Designing a minibinder against a type I restriction-modification specificity domain

Our target is a bacterial protein containing a type I restriction-modification DNA specificity domain, the kind of domain that tells the enzyme which DNA sequence to recognize. The site is made mostly of loops, and it presents an exposed phenylalanine, several basic side chains and a stretch rich in threonine and serine.

The target sequence is: MGKWKECIIGDIGTVVGGATPSTKKIDNYENGTIAWITPKDLSNFSGRYISRGERNITETGLKSCSAQLMPKNSVLFTSRAPIGYVAIAENEVCTNQGFKSVVPNENTDFLFLYYLLKYNKENIENMGSGTTFKEVSGKTMREIVVKVPETIEEQHKIAEILGTIDDKIEENVKINKNLAA

Our starting point is this 66-residue minibinder: MKSIKEIFLEVAQPFVDEIEELQEKGKASDEEVEAFNKVFSIIDDDYSEEDAKKLLNELIEIIKNR

This is the structural model for those sequences.
């Protein structure tokens, strides 16, 4: 078993929030090709990877607000309404204000990060629920203490094990649906 | 006795919930969207009681003028 270290989320990636372009301005949305994810897009979502929202934005929309594009393999995490939906960006995306997502740094495996956030969601939610305004702030998200393997090689091994288990579960669900059809 | 920050958050919660709904319907005013974005900007890091008081007053004025 490899060595683990204690650090904060801010040490393993960059926390990125989101925004909503004005919906009164159709030019922000019509024919939008920039993936823009909301917590609603994840509410009935059963996979690990997401590529676009139900409604997406234009370059005009992106420039009109503080939403920031994140690269492929960024890990999306909902920070309110509700706290704790997690998904991996399959391509470049941005989000509305209901996320505090993490862009992994060079020393962090994105799939390991996905499982790290998924299995810490209750702890993260508890840190966001101690006030009247139930939300995980960017500061709170960055300062969450986690334990990670010291080497990226061990992160890969752990992520591969967990990913293989999820791949098998998803395959079995898909086979069962095909047989019942 | 509630602090100014606590009162601000109590007012901000229903305000942002309402504006999110109005935005889904295309009905939020520019002033409402601006205040909405300020709430998320201010709470995302450290903020002073003065910052909270200023935005609280802005939210109250918007609510009163409906």

The binder meets the site with its first two helices. Its L9, A12, Q13, V16, V39, F40 and I43 surround the target's F133. Its D17 and E20 pair with the target's R80, while its D44, D45 and D46 pair with the target's K100, R142 and K139, respectively.

Every structure and outcome here comes from computational prediction, judged at the interface, and none is measured. Each candidate carries edits to the binder and is compared with the baseline, the best design so far.

1. We begin with A12V+F40T, and predicted binding is much weaker. In the baseline, the binder's A12 touches target F133, while its F40 lies against target R80, Q97, F133 and E135. Threonine cannot span that surface, and valine may crowd F133. The candidate has no reliable placement on the target, so these explanations are inferences from the old contacts.

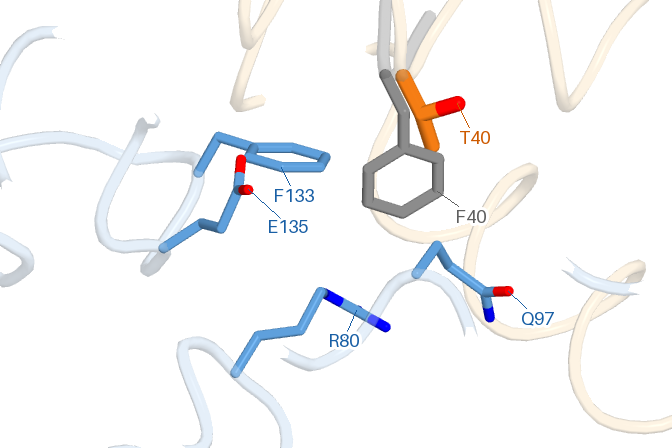
F40T, overlaid on the baseline pose beside target R80, Q97, F133 and E135, with the old side chain in gray, the new one in orange and target residues in blue. In every panel, a dashed line is a polar contact in that particular model; the text counts only contacts that most of the models share.

2. With D17E+D45G, the modelled interaction gets weaker. The binder's D17 forms a salt bridge with target R80, and its D45 with target R142. Glutamate keeps the charge but reaches farther, while glycine removes the side chain altogether. Losing the R142 pairing is a plausible cost, though the new pose is uncertain and either edit could be responsible.

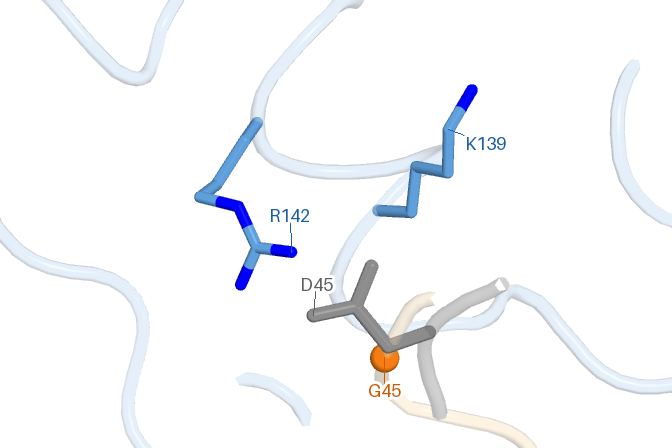
D45G near target K139 and R142.

3. V16L+D30N+D46F is strongly disfavored by the calculation. The binder's V16 rests against target F133, its D30 only grazes target S22, and its D46 pairs with target K139. Phenylalanine cannot make that salt bridge, and leucine may be too large beside F133. Without a dependable pose, we cannot check either idea.

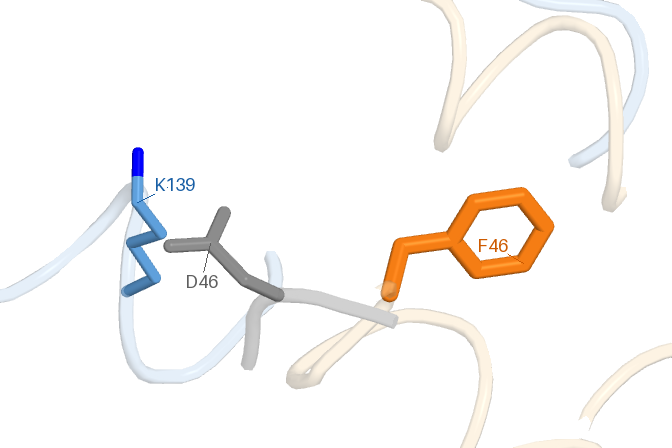
D46F, overlaid on the baseline pose, beside target K139.

4. For Q13E+D17R+E24L, predicted binding is far weaker. The binder's E24 has no steady contact to lose. However, Q13E brings a charge up to target F133, and D17R puts a positive side chain where an acid pairs with target R80. Repulsion is a reasonable suspect, although the model cannot settle on an arrangement.

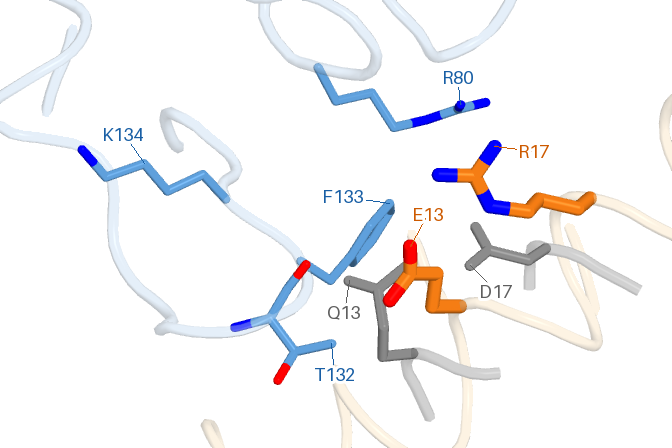
Q13E and D17R with target R80, T132, F133 and K134.

5. The modelled interaction gets much weaker with L9V+E10K+E24Y. The binder's L9 touches target F133, and its E10 touches target T132. Valine has less reach than leucine and suits a helix less well, while lysine adds positive charge near an already basic site. Either could matter, but the candidate's contacts are too uncertain to say.

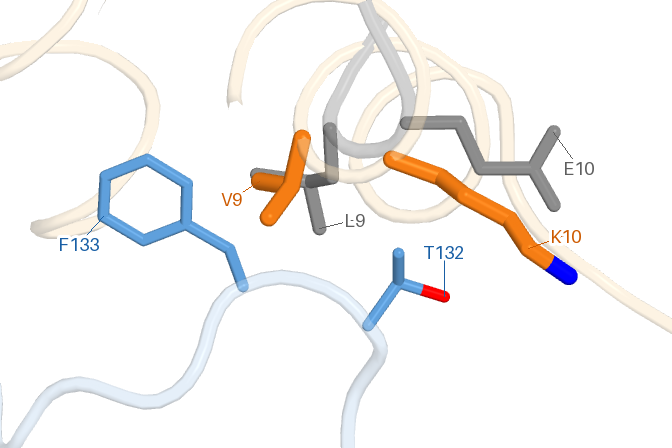
L9V and E10K, overlaid on the baseline pose, beside target T132 and F133.

6. D17F+Q23L+F36N is disfavored by the calculation. D17F removes an acid paired with target R80. The binder's Q23 lies against target T20 and makes a backbone hydrogen bond with target T23, and leucine would bring a nonpolar side chain into that polar patch. F36N shrinks a side chain touching target Q97. No trustworthy pose emerges, and we cannot divide the loss among the edits.

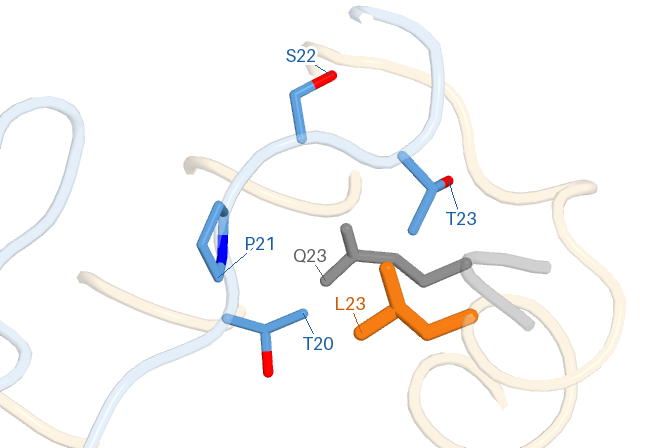
Q23L beside target T20, P21, S22 and T23.

7. Q13H+F36L+D44H gives weaker predicted binding. The binder's Q13 touches target F133, and its F36 touches target Q97. Its D44 forms a salt bridge with target K100 and hydrogen bonds to the backbone of target G138 and K139. Histidine lacks the negative charge and may fit that spot poorly, though the new placement is unresolved.

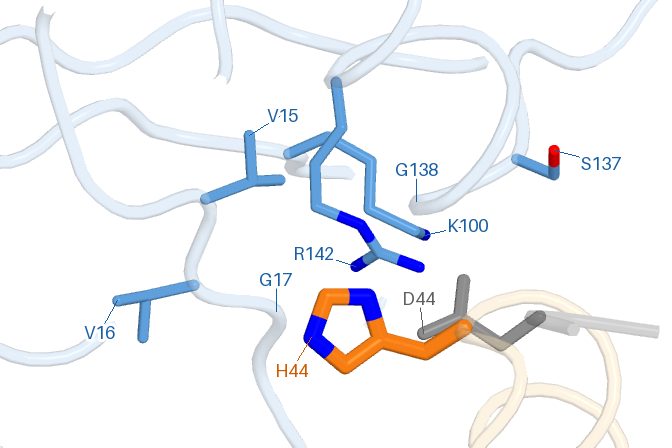
D44H with nearby target residues including K100, S137, G138 and R142.

8. With G26Q+D45W, predicted binding is much weaker. The binder's G26 sits in the loop between the helices, just brushing target T23 and K24, and glutamine may restrict a turn that glycine makes easily. Tryptophan replaces the salt bridge to target R142 with a bulky ring. The pose is unreliable, but as in candidate 2, losing D45 accompanies a setback.

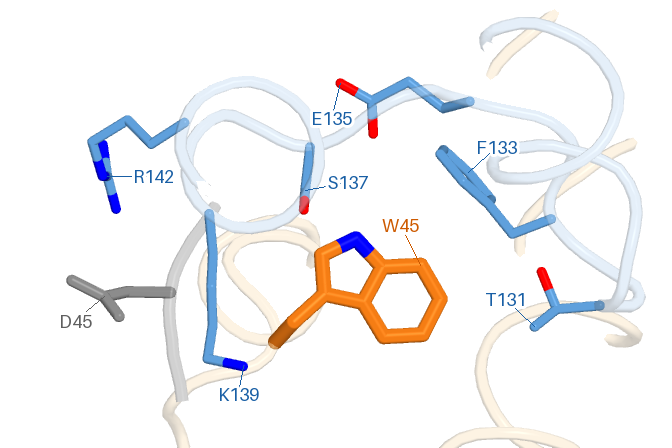
D45W, overlaid on the baseline pose, near target E135, S137, K139 and R142.

9. The calculation strongly disfavors E20D+D44Y+D45W. The binder's E20 pairs with target R80 and hydrogen bonds to target Q97, and the shorter aspartate may not reach them. The two aromatic edits remove the acids serving target K100 and R142. So much changes at once that the loss is unsurprising, though no convincing pose shows its cause.

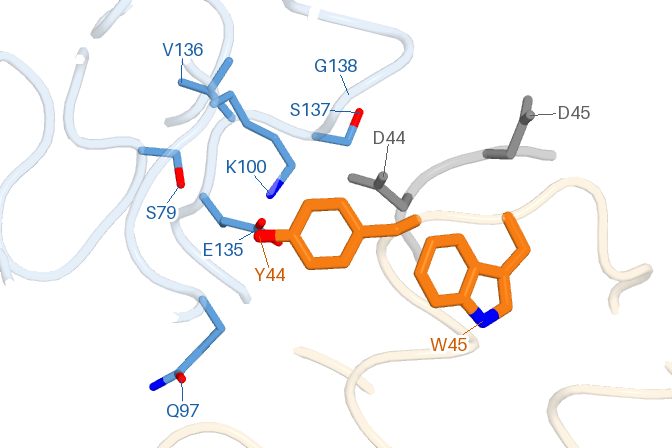
D44Y and D45W, overlaid on the baseline pose, near target K100, E135, S137 and G138.

10. E20K+K27Y makes the modelled interaction far weaker. The binder's K27 has only a glancing contact with target K24. At binder position 20, lysine turns an attraction to target R80 into a likely repulsion. That is the more obvious explanation, but the placement is doubtful and the tyrosine may contribute.

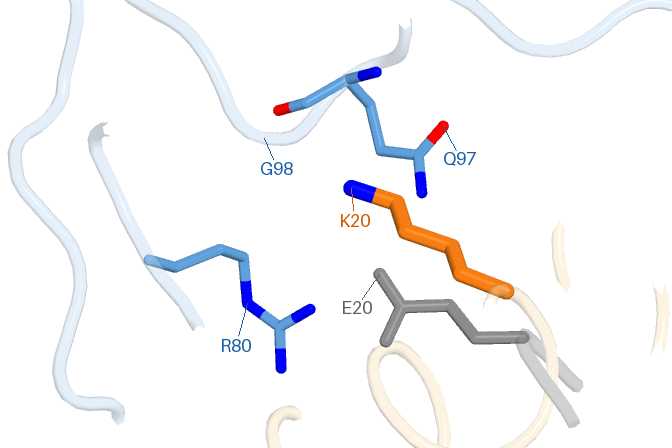
E20K, overlaid on the baseline pose, beside target R80, Q97 and G98.

11. For E20D+F40Y, predicted binding is much weaker. Both edits look conservative. Yet aspartate shortens the reach toward target R80 and Q97, and tyrosine adds a hydroxyl to a ring enclosed by target R80, Q97, F133 and E135. There may be no room for it, although the model offers no firm pose to inspect.

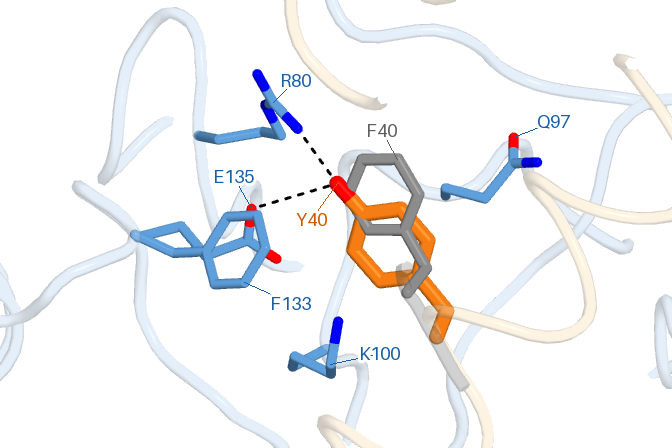
F40Y among target R80, Q97, K100, F133 and E135.

12. E20D+A28I+I43F is heavily disfavored by the calculation. Alongside the shortened acid, it enlarges the binder's A28, which skims target K24, and its I43, which rests on target F133. Crowding is possible, but the new contacts are unknown. E20D has now appeared in three losing candidates, always with other edits.

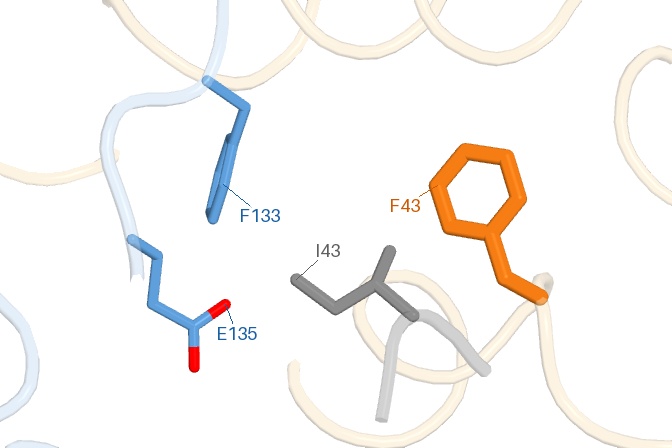
I43F, overlaid on the baseline pose, beside target F133 and E135.

13. With F36L+D44E, the modelled interaction gets much weaker. Leucine changes the binder's contact with target Q97. Glutamate keeps the charge that pairs with target K100, but its extra length could spoil the hydrogen bond to the target's G138 backbone or increase repulsion from target E135. The pose is too uncertain to confirm this.

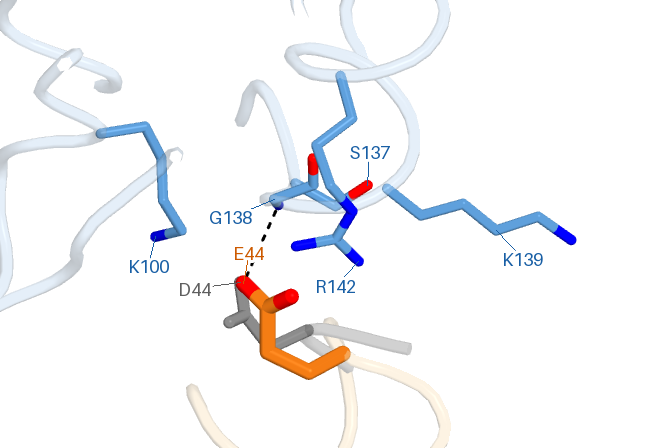
D44E with target K100, S137, G138, K139 and R142.

14. D30A+I43S+D44E yields far weaker predicted binding. Alanine gives up a faint contact with target S22, serine takes nonpolar surface away from target F133, and the binder's acid near target K100 is lengthened again. We have no dependable pose, but the repeated loss with D44E suggests that charge alone may not be enough there.

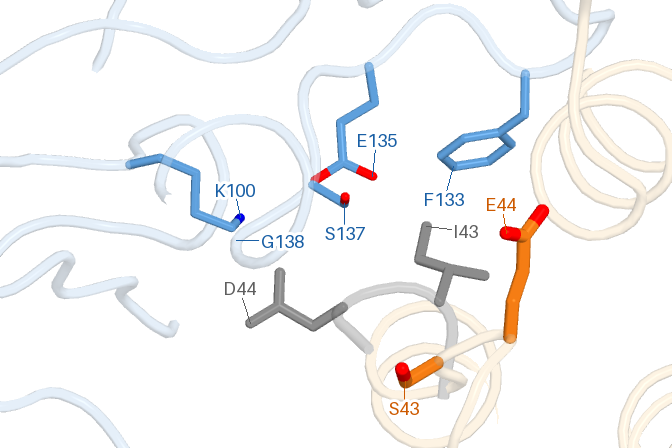
D44E and I43S, overlaid on the baseline pose, near target K100, F133, E135 and G138.

15. The calculation strongly disfavors F36D+F40N. Both binder rings touch target Q97, and F40 also reaches target R80, F133 and E135. Small polar replacements probably leave much of this surface uncovered, though the candidate cannot be placed with confidence.

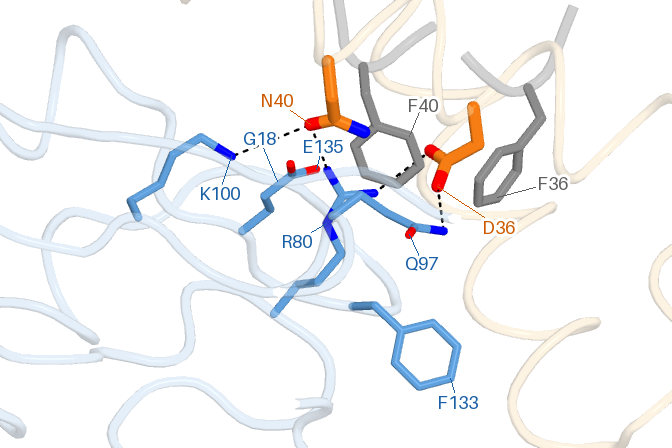
F40N and F36D near target R80, Q97, K100, F133 and E135.

16. With E20F+E24D+F36N, predicted binding is much stronger, and this candidate becomes the baseline. The binder's F20 gives up glutamate's salt bridge and hydrogen bond and instead lies against target R80 and Q97. An aromatic face suits the flat ends of arginine and glutamine, and the binder's D17 remains to pair with R80. The binder's N36 now only grazes target Q97, and its D24, like E24, has no steady contact.

Elsewhere, the binder's D30 gains a hydrogen bond to target S22, and its V33 meets target T20. Its Q23 loses the backbone hydrogen bond to target T23, and its D46 loses the salt bridge to target K139. An unfavorable approach to target E135 disappears at binder D44 and appears at binder D17. F20 is a tempting explanation, perhaps with N36 making room, but no edit is isolated. Remember that F36N also appears in candidate 6, which loses ground.

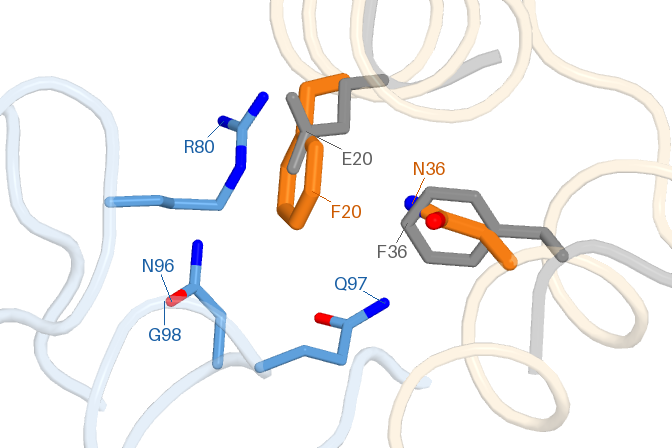
E20F and F36N with target R80, N96, Q97 and G98.

17. Q23E+K27E is favored by the calculation, and both edits join the baseline. The binder's E23 keeps glutamine's contact with target T20 and T23, adding hydrogen bonds to target T20 and Q97 and a backbone hydrogen bond with target R55. A carboxylate is a good acceptor for this polar patch. The binder's E27 only brushes target T23 and K24, though replacing a positive charge near that lysine may help.

Farther away, the binder's I43 now touches target E135, and its D17 no longer sits close to that acid. Its D44 gains a backbone-to-backbone hydrogen bond with target G138, while losing close packing there and a backbone hydrogen bond with target R142. We cannot separate the two edits' contributions.

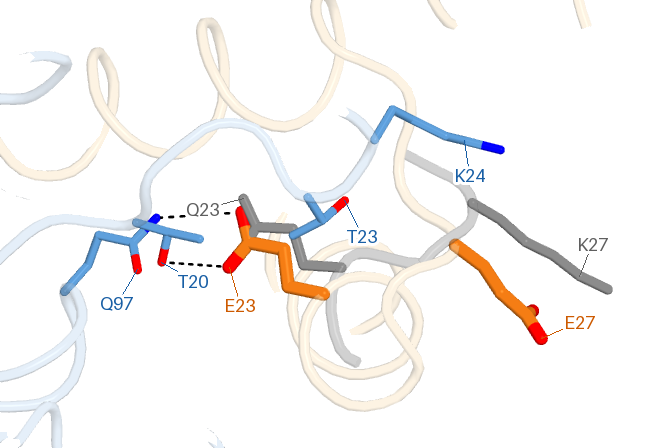
Q23E and K27E with target T20, T23, K24 and Q97.

The best design overall is candidate 17, which carries E20F+Q23E+E24D+K27E+F36N. Its predicted binding is much stronger than that of the starting design, and its interface is modelled with confidence.

Its sequence is: MKSIKEIFLEVAQPFVDEIFELEDKGEASDEEVEANNKVFSIIDDDYSEEDAKKLLNELIEIIKNR

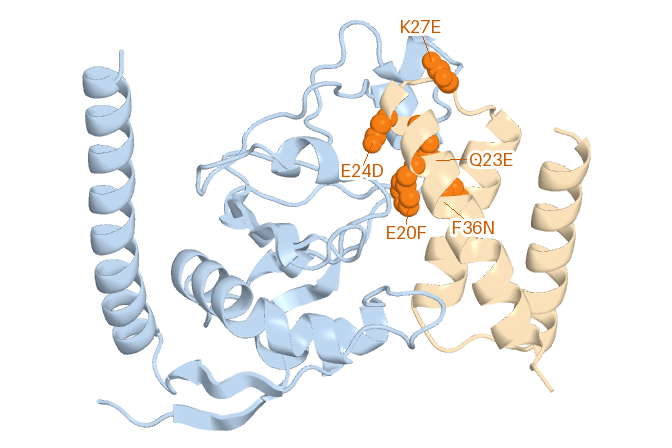
The whole final complex, with the target in pale blue, the binder in pale orange and the side chains that differ from the start as orange spheres.

So what does this target want? The predictions favor a largely nonpolar cradle for target F133, built from the binder's L9, Q13, V16, F40 and I43. They favor phenylalanines at binder positions 20 and 40 against target R80 and Q97, with the smaller asparagine accepted at 36 alongside F20.

Around that center, they favor aspartates at binder positions 17, 44 and 45, facing target R80, K100 and R142. Hydrogen-bonding side chains complete the interface: the binder's E23 and N37 engage target T20 and Q97, and its D30 engages target S22 while pairing with target K25.

The calculation disfavors candidates that put positive charge opposite target R80, resize the side chains around target F133, or replace those three aspartates, even with glutamate at 17 or 44. Because the edits always come in groups, these are patterns rather than verdicts on single residues. And as binder position 20 illustrates, a salt bridge can be worth trading for an aromatic contact in the predictions when another acid remains to meet the charge.